An aspartate sits on a β-strand of Suppressor of fused protein (SUFU) from Bradyrhizobium, next to a short helix. That strand, the helix and their adjoining loops formed the site for the nanobody described here. All structures were computed, and the consequence of each replacement was judged from a predicted interface rather than measured.

Target sequence: MGESFGKSFTVVEATGDDGETQVWLAVAKPSQALTLVLSAVPEGWTAEVLSVGLTPKQQRMFEELNLEPGDVHRLDKA

Starting nanobody, numbered sequentially along the chain: QWQLVESGGGLVQAGGSLRLSCTASGFTFPIPAMGWYRQTAGNEREWVAFIDRYGSTNYADSVKGRFTISRDNAKNTVYLQMNSLKPEDTAVYYCAAQSRASPSDPETYRWYWGQGTPVTVSS

Backbone model:
Amino acid sequence: MGESFGKSFTVVEATGDDGETQVWLAVAKPSQALTLVLSAVPEGWTAEVLSVGLTPKQQRMFEELNLEPGDVHRLDKA
Amino acid sequence: QWQLVESGGGLVQAGGSLRLSCTASGFTFPIPAMGWYRQTAGNEREWVAFIDRYGSTNYADSVKGRFTISRDNAKNTVYLQMNSLKPEDTAVYYCAAQSRASPSDPETYRWYWGQGTPVTVSS
């Protein structure tokens, strides 16, 4: 068994140079999740893993969206 | 329609090298990230390497120090230089590109895969 993104979810907070924050879900291990989220946001943003789990509503949303390993989805848009 | 075209696979002896290439078309450019998965028979796909549009890279531990990913944004092409190949590296290698799930959905980015290029490393 080699390394993969895995089936776990990592919640990431990305922060812009003006202090704007975005919260993202990545279907990846923490070690890869930061890079995957930073690929989706503007240059110069930083990112941090959040130690949070998914709520039942978020878990259902993830299943309905059919997210796969490597995918990222923004959580804080409502 | 998007397309990912891989090349460079083949048969090589252990200790040898190969260079894989993948050219993307039909995506919105610049592509946020590109990379490579691989899959052996009977196993799940293994993420090998990816590189974002800013040049930041990530590698699987099993290939660190042996494989190097790079991209040429002007050609929309990603490369995987594979050195010191081992029989365990035998797999089908898939090019992968990250893109939005749709133009109207800025909230989801997905990975899209090519058809794959087989690599065999003999002992």

At the start, CDR3 ran along the target strand. Binder Glu107 and Tyr109 paired with its backbone, Arg110 formed a salt bridge with target Asp71, and Trp111 lay against target Leu36 and Gly70. CDR1 and CDR2 met the helix and the following loop, while the framework touched the target's N-terminus.

In round 1, Glu107→Trp + Arg110→Asn in CDR3 was predicted to be tolerated, without gain. Trp107 kept the backbone hydrogen bonds and added packing against target Arg74. Asn110 traded the salt bridge to target Asp71 for a hydrogen bond and no longer reached the backbone of target Leu65 and Asn66. These effects may have offset each other, and the starting nanobody remained the working design.

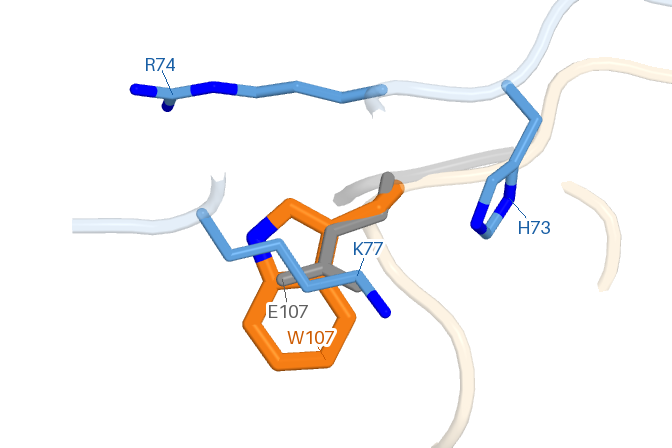
Glu107→Trp beside target His73, Arg74 and Lys77, with the old side chain gray, the new one orange and target residues blue. Here and below, any dashes link polar atoms that lie close in one sampled model; a bond that most other predictions lack is treated as absent in the text.

Round 2, Arg53→Tyr + Gln98→Ser, came out far behind in the prediction. Arg53 in CDR2 had hydrogen-bonded to the backbone of target Val41, while Gln98 in CDR3 had only grazed target Leu36, Ser39 and Val72. The variant could not be placed reliably, leaving the responsible replacement unidentified.

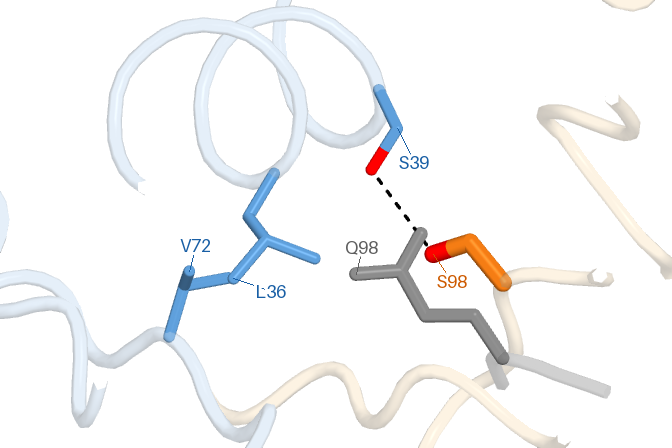
Gln98→Ser near target Leu36, Ser39 and Val72.

Tyr59→Arg + Arg110→Glu, in round 3, was predicted to impair binding severely. Tyr59 in CDR2 had merely brushed target Glu3, whereas Arg110 had paired with target Asp71. A carboxylate facing that aspartate would plausibly be repelled, but the double replacement yielded no dependable structure to support this.

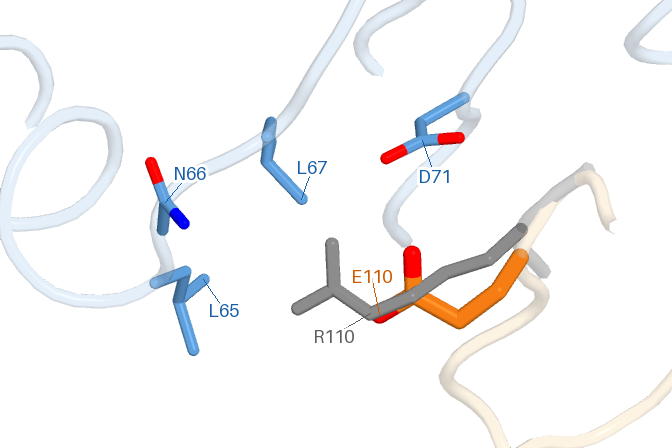
Arg110→Glu laid onto the earlier pose, with target Leu65, Asn66, Leu67 and Asp71.

Round 4 tested Trp111→Thr in CDR3, which was predicted to improve binding. Threonine gave up packing on target Leu36 but retained the hydrogen bonds to target Gly70 and Asp71. The nanobody shifted: its Asn58 met target Thr35 and its Gln98 bonded to the backbone of target Leu36, while framework contacts with target Phe5 and the bond from Tyr54 to target Glu43 disappeared. The smaller side chain may have let the binder settle differently against the helix. Thr111 was carried forward.

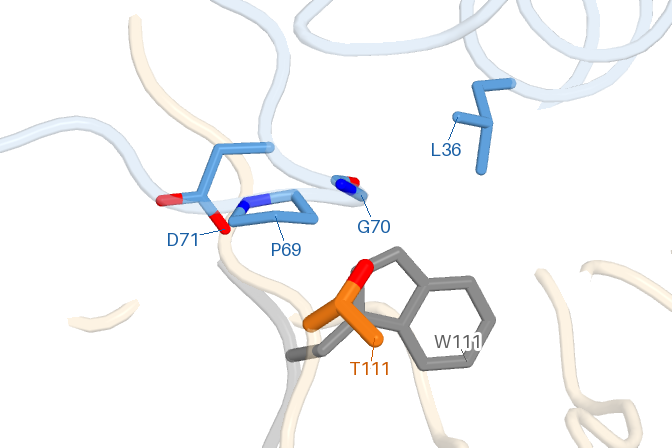
Trp111→Thr among target Leu36, Pro69, Gly70 and Asp71.

In round 5, Pro32→Asn + Glu107→Ser came out ahead in the prediction, and both entered the working design. In CDR1, proline's packing on target Ser39 gave way to a glancing contact. Ser107 preserved backbone pairing with target Arg74 but lost the glutamate's other contacts, including a salt bridge to target Lys77. These thinner contacts did not explain the gain.

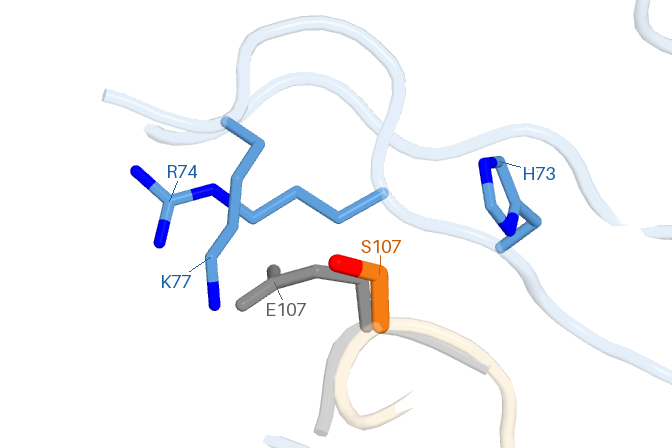
Glu107→Ser beside target His73, Arg74 and Lys77.

Round 6 introduced Arg53→Tyr + Tyr54→Ala in CDR2, and the variant was predicted to bind far worse. Tyr54 had rested on target Glu43 and Arg53 had skimmed target Ser39 and Val41, but neither new residue held a consistent contact. The nanobody moved, gaining some helix contacts while losing others at target Gln32, Thr35 and Leu36. The original pair may have helped to position it.

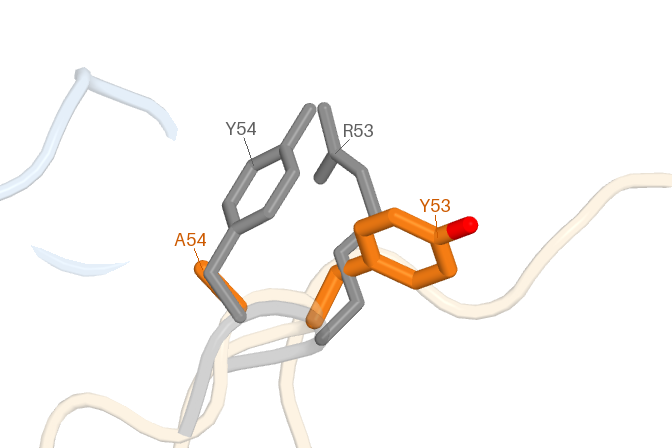
Arg53→Tyr + Tyr54→Ala, with the old binder laid onto the new pose and no target residue close enough to draw.

Ser107→Ala + Thr111→Asn was predicted to be highly damaging in round 7. Ala107 maintained the backbone pairing with target Arg74. Asn111 stayed against target Gly70 and made a backbone bond to target Asp71, but lacked threonine's hydrogen bond to the glycine's backbone. That loss was a possible cause, although neither replacement was tested alone.

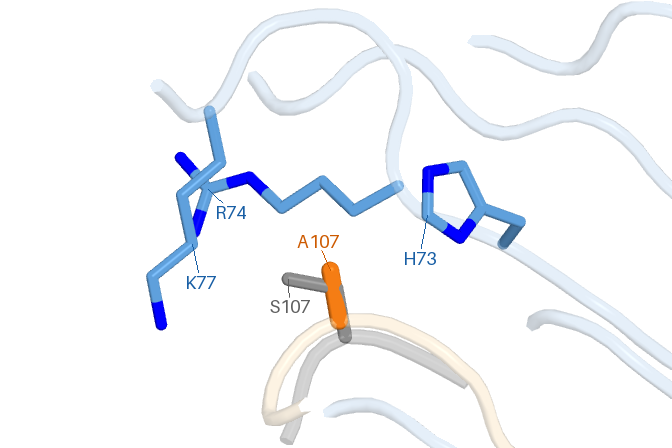
Ser107→Ala with target His73, Arg74 and Lys77.

With Ala33→Ser + Arg110→Ala, round 8 fell far behind in the prediction. Ala33 in CDR1 had scarcely reached target Ser39, while Arg110 had supplied packing and a complementary charge to target Asp71. Removing that charge seemed the likelier cause, but the variant's position on the target was too uncertain to tell.

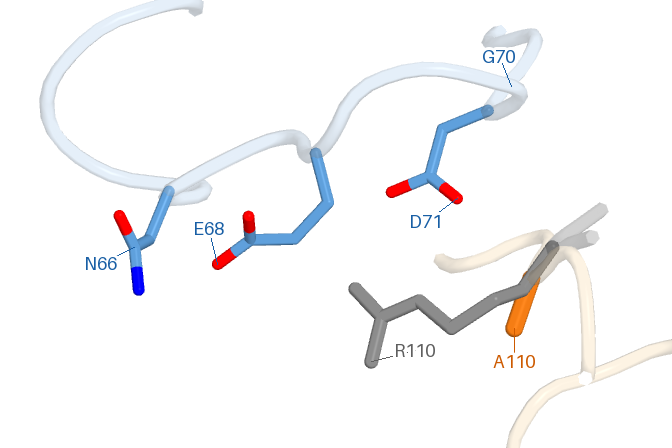
Arg110→Ala laid onto the earlier pose, with target Asn66, Glu68, Gly70 and Asp71.

Round 9, the reversal Thr111→Trp, was predicted to impair binding greatly. The indole packed against target Phe5, Leu36 and Gly70, but threonine's hydrogen bond to the glycine's backbone was gone. Together with round 4, this suggested that a compact side chain suited the position better than a broad hydrophobic one.

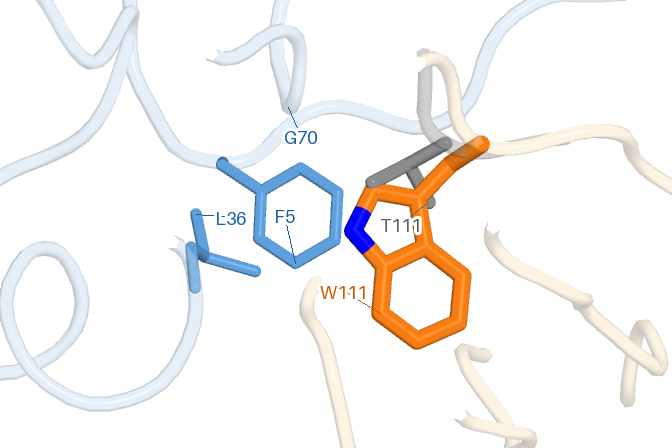
Thr111→Trp among target Phe5, Leu36 and Gly70.

In round 10, Gln98→Leu left predicted binding essentially unchanged and was not retained. Leucine exchanged a hydrogen bond to the backbone of target Leu36 for nonpolar packing on that residue and target Val72. Binder Asn32 and Asp52 also engaged target Ser39, without net benefit.

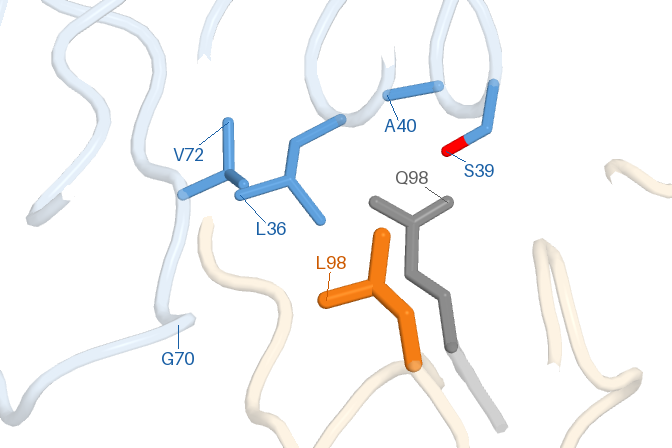
Gln98→Leu near target Leu36, Ser39, Ala40, Gly70 and Val72.

Arg110→Lys, in round 11, was predicted to be tolerated. Lysine reproduced both the packing and the salt bridge with target Asp71, suggesting that a positive charge on a long side chain mattered more than the guanidinium group itself. With no gain, the working design kept arginine.

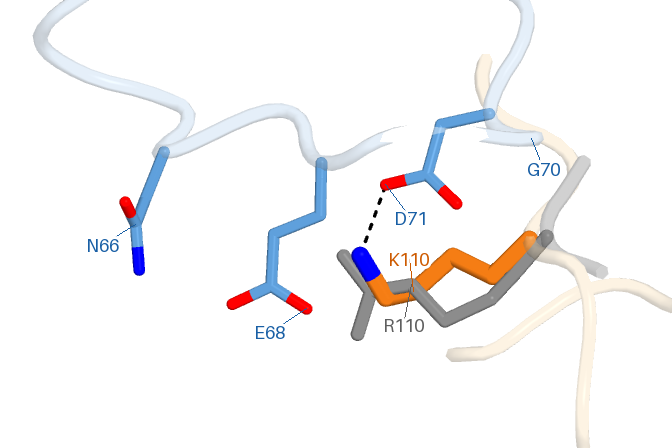
Arg110→Lys with target Asn66, Glu68, Gly70 and Asp71.

Round 12, Ser107→Phe, came out level in the prediction, so serine stayed. Backbone pairing with target Arg74 persisted, a backbone bond to target His73 appeared, and the ring lay against target Arg74 and Lys77. Covering these flexible side chains apparently added little.

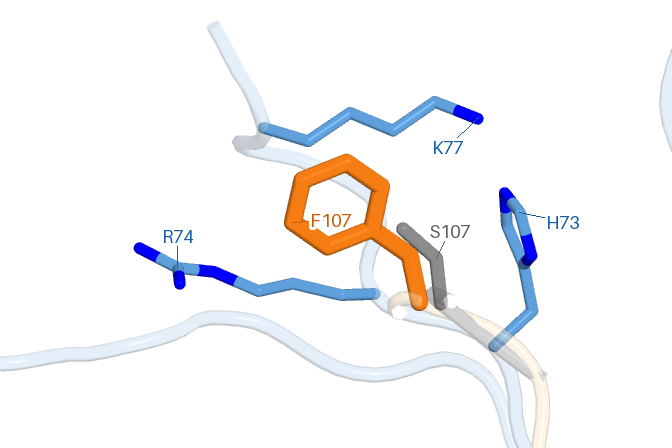
Ser107→Phe beside target His73, Arg74 and Lys77.

In round 13, Ser107→Asn + Tyr109→Gly was predicted to be severely damaging. Both original residues had paired with the target strand, and the Tyr109 ring had nestled against target Trp24, Ala40 and Val72. No reliable complex emerged. Glycine would remove that packing and loosen the backbone, a reasonable explanation, though an effect of Asn107 could not be excluded.

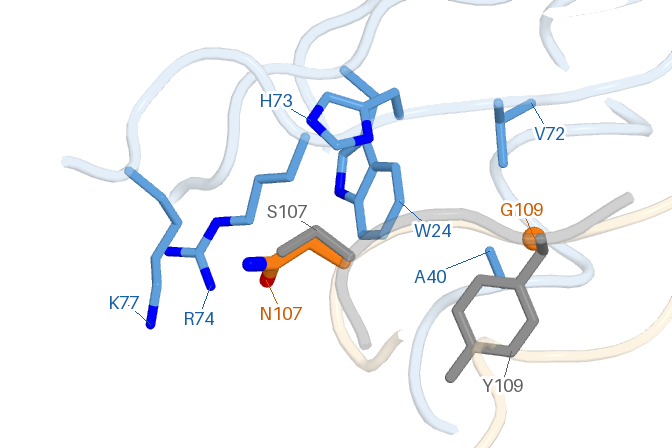
Ser107→Asn + Tyr109→Gly with target Trp24, Ala40, Val72, His73, Arg74 and Lys77.

The round 14 variant, Arg110→Asn, was predicted to bind worse. Asparagine still touched target Asp71, but offered a neutral hydrogen bond in place of the salt bridge, which pointed to a contribution from charge. Its tolerance in round 1 may have depended on the accompanying Trp107 or on the different background.

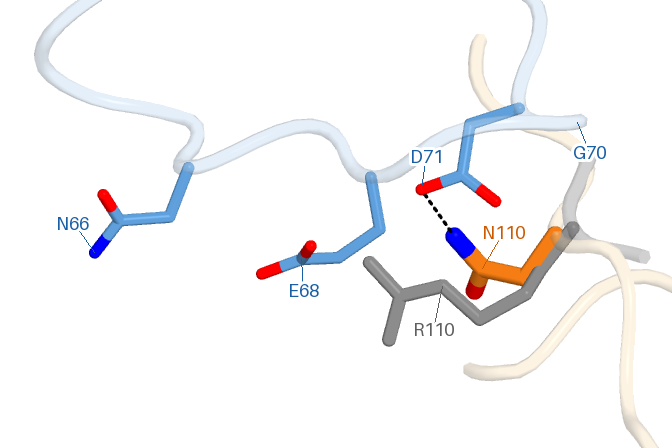
Arg110→Asn near target Asn66, Glu68, Gly70 and Asp71.

Tyr54→Phe made no appreciable difference to the prediction in round 15. Either ring rested on target Glu43, so the hydroxyl appeared dispensable. The working design kept tyrosine.

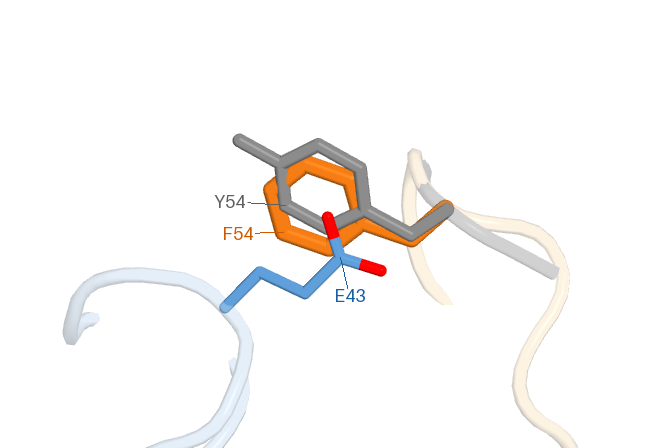
Tyr54→Phe beside target Glu43.

Round 16 combined Ser56→Arg + Gln98→Leu and was predicted to be strongly advantageous. Ser56 in CDR2 had made no lasting contact, whereas the longer arginine reached target Leu38, packing against it and hydrogen-bonding to its backbone. Leu98 lay against target Leu36, where framework Trp47 also gained contact as binder Phe50 withdrew, and binder Asn32 and Asp52 engaged target Ser39. Since Leu98 alone had been neutral, the gain probably required Arg56, either by itself or in concert with the leucine. Both were carried forward.

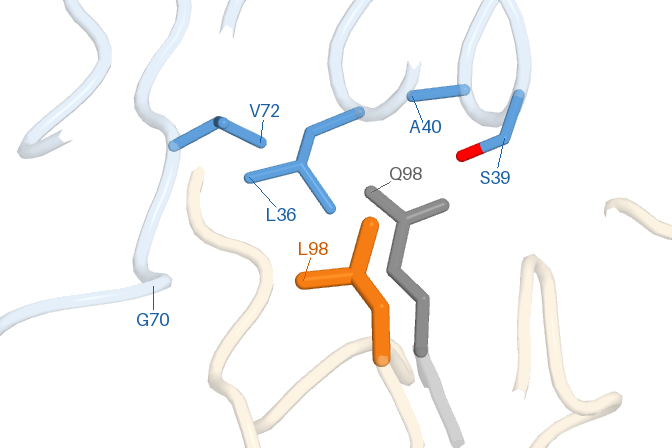
Gln98→Leu among target Leu36, Ser39, Ala40, Gly70 and Val72.

In round 17, Ser107→Ile came out behind the new working design in the prediction. Serine by now made a side-chain hydrogen bond to target Arg74 and a backbone bond to target His73. Isoleucine replaced these with packing, while keeping the backbone pairing with target Arg74. Because phenylalanine had been tolerated earlier, branching close to the backbone was a likelier problem than size.

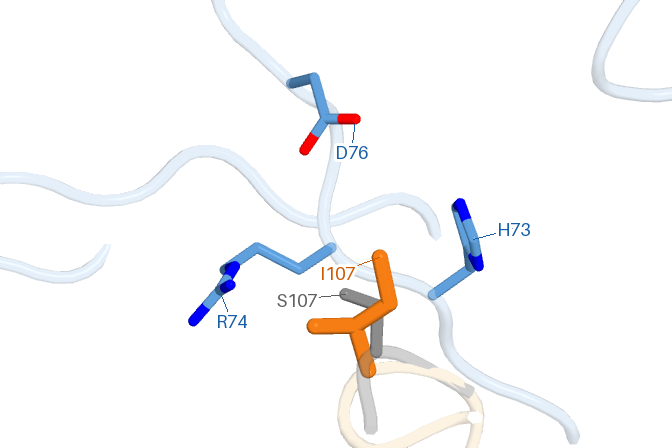
Ser107→Ile with target His73, Arg74 and Asp76.

Tyr54→Phe + Ser107→Tyr, in round 18, was predicted to be tolerated but offered no advantage and was not kept. Phe54 stayed on target Glu43, without the hydroxyl's bonds to the backbone of target Val41 and Glu43. Tyr107 preserved the backbone bonds and swapped serine's side-chain bond for packing on target Arg74 and Lys77. Elsewhere, packing on the target helix diminished as hydrogen bonds formed to its Gln32 and Thr35, perhaps balancing out.

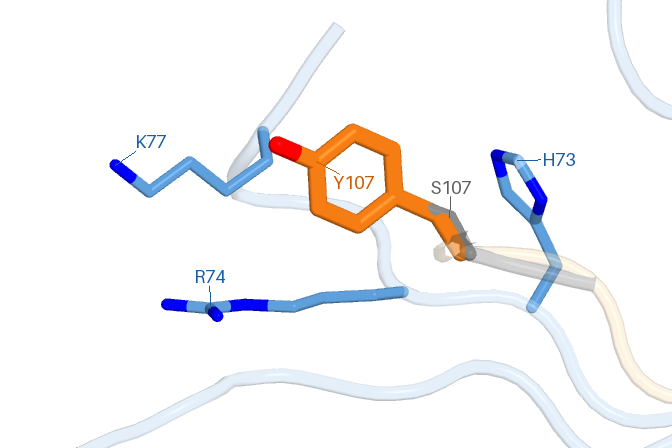
Ser107→Tyr beside target His73, Arg74 and Lys77.

Round 19, Arg53→Trp + Tyr54→His, was predicted to impair binding. Arg53 had donated hydrogen bonds to the backbone of target Ser39 and Val41, whereas tryptophan found no stable partner. His54 still packed on and bonded to target Glu43, but lost the link to target Val41. Binder Ser107 and Arg110 also lost hydrogen bonds, so the cost may have been spread across the interface.

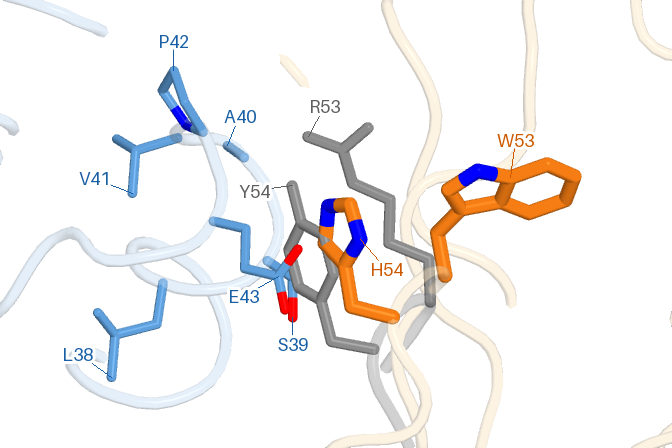
Arg53→Trp + Tyr54→His along target Leu38, Ser39, Ala40, Val41, Pro42 and Glu43.

The best design overall was that of round 16, carrying Pro32→Asn + Ser56→Arg + Gln98→Leu + Glu107→Ser + Trp111→Thr. It was predicted to bind far better than the starting nanobody, and its interface was modelled with confidence.

Final sequence: QWQLVESGGGLVQAGGSLRLSCTASGFTFPINAMGWYRQTAGNEREWVAFIDRYGRTNYADSVKGRFTISRDNAKNTVYLQMNSLKPEDTAVYYCAALSRASPSDPSTYRTYWGQGTPVTVSS

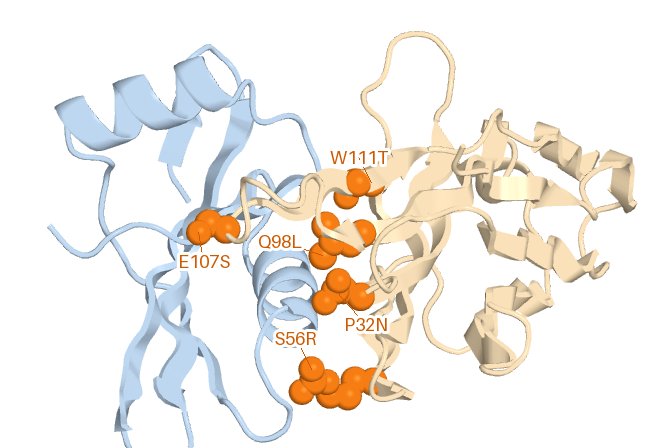
The final complex, with the target pale blue, the binder pale orange and side chains that differ from the start as orange spheres.

Overall, the predictions favored a binder that paired CDR3 with the target strand from Gly70 to Arg74. Along it, they preferred a compact threonine at binder position 111, arginine or lysine at 110 opposite target Asp71, and probably an aromatic ring at 109 against target Trp24, Ala40 and Val72. Position 107 appeared to work mainly through its backbone and accepted serine or aromatic residues.

At the target helix and following loop, the predictions favored hydrogen-bond donors able to reach backbone groups, supplied by binder Asn32, Arg53 and Arg56, although none was tested in isolation. Tyrosine or phenylalanine at binder position 54 covered target Glu43, and Leu98, adopted together with Arg56, joined Trp47 on target Leu36. The predictions disfavored tryptophan at 111, isoleucine at 107 and, in most settings, loss of the positive charge at 110. They also went against the paired replacements that removed Tyr109, put asparagine at 111 or changed Arg53 and Tyr54 together.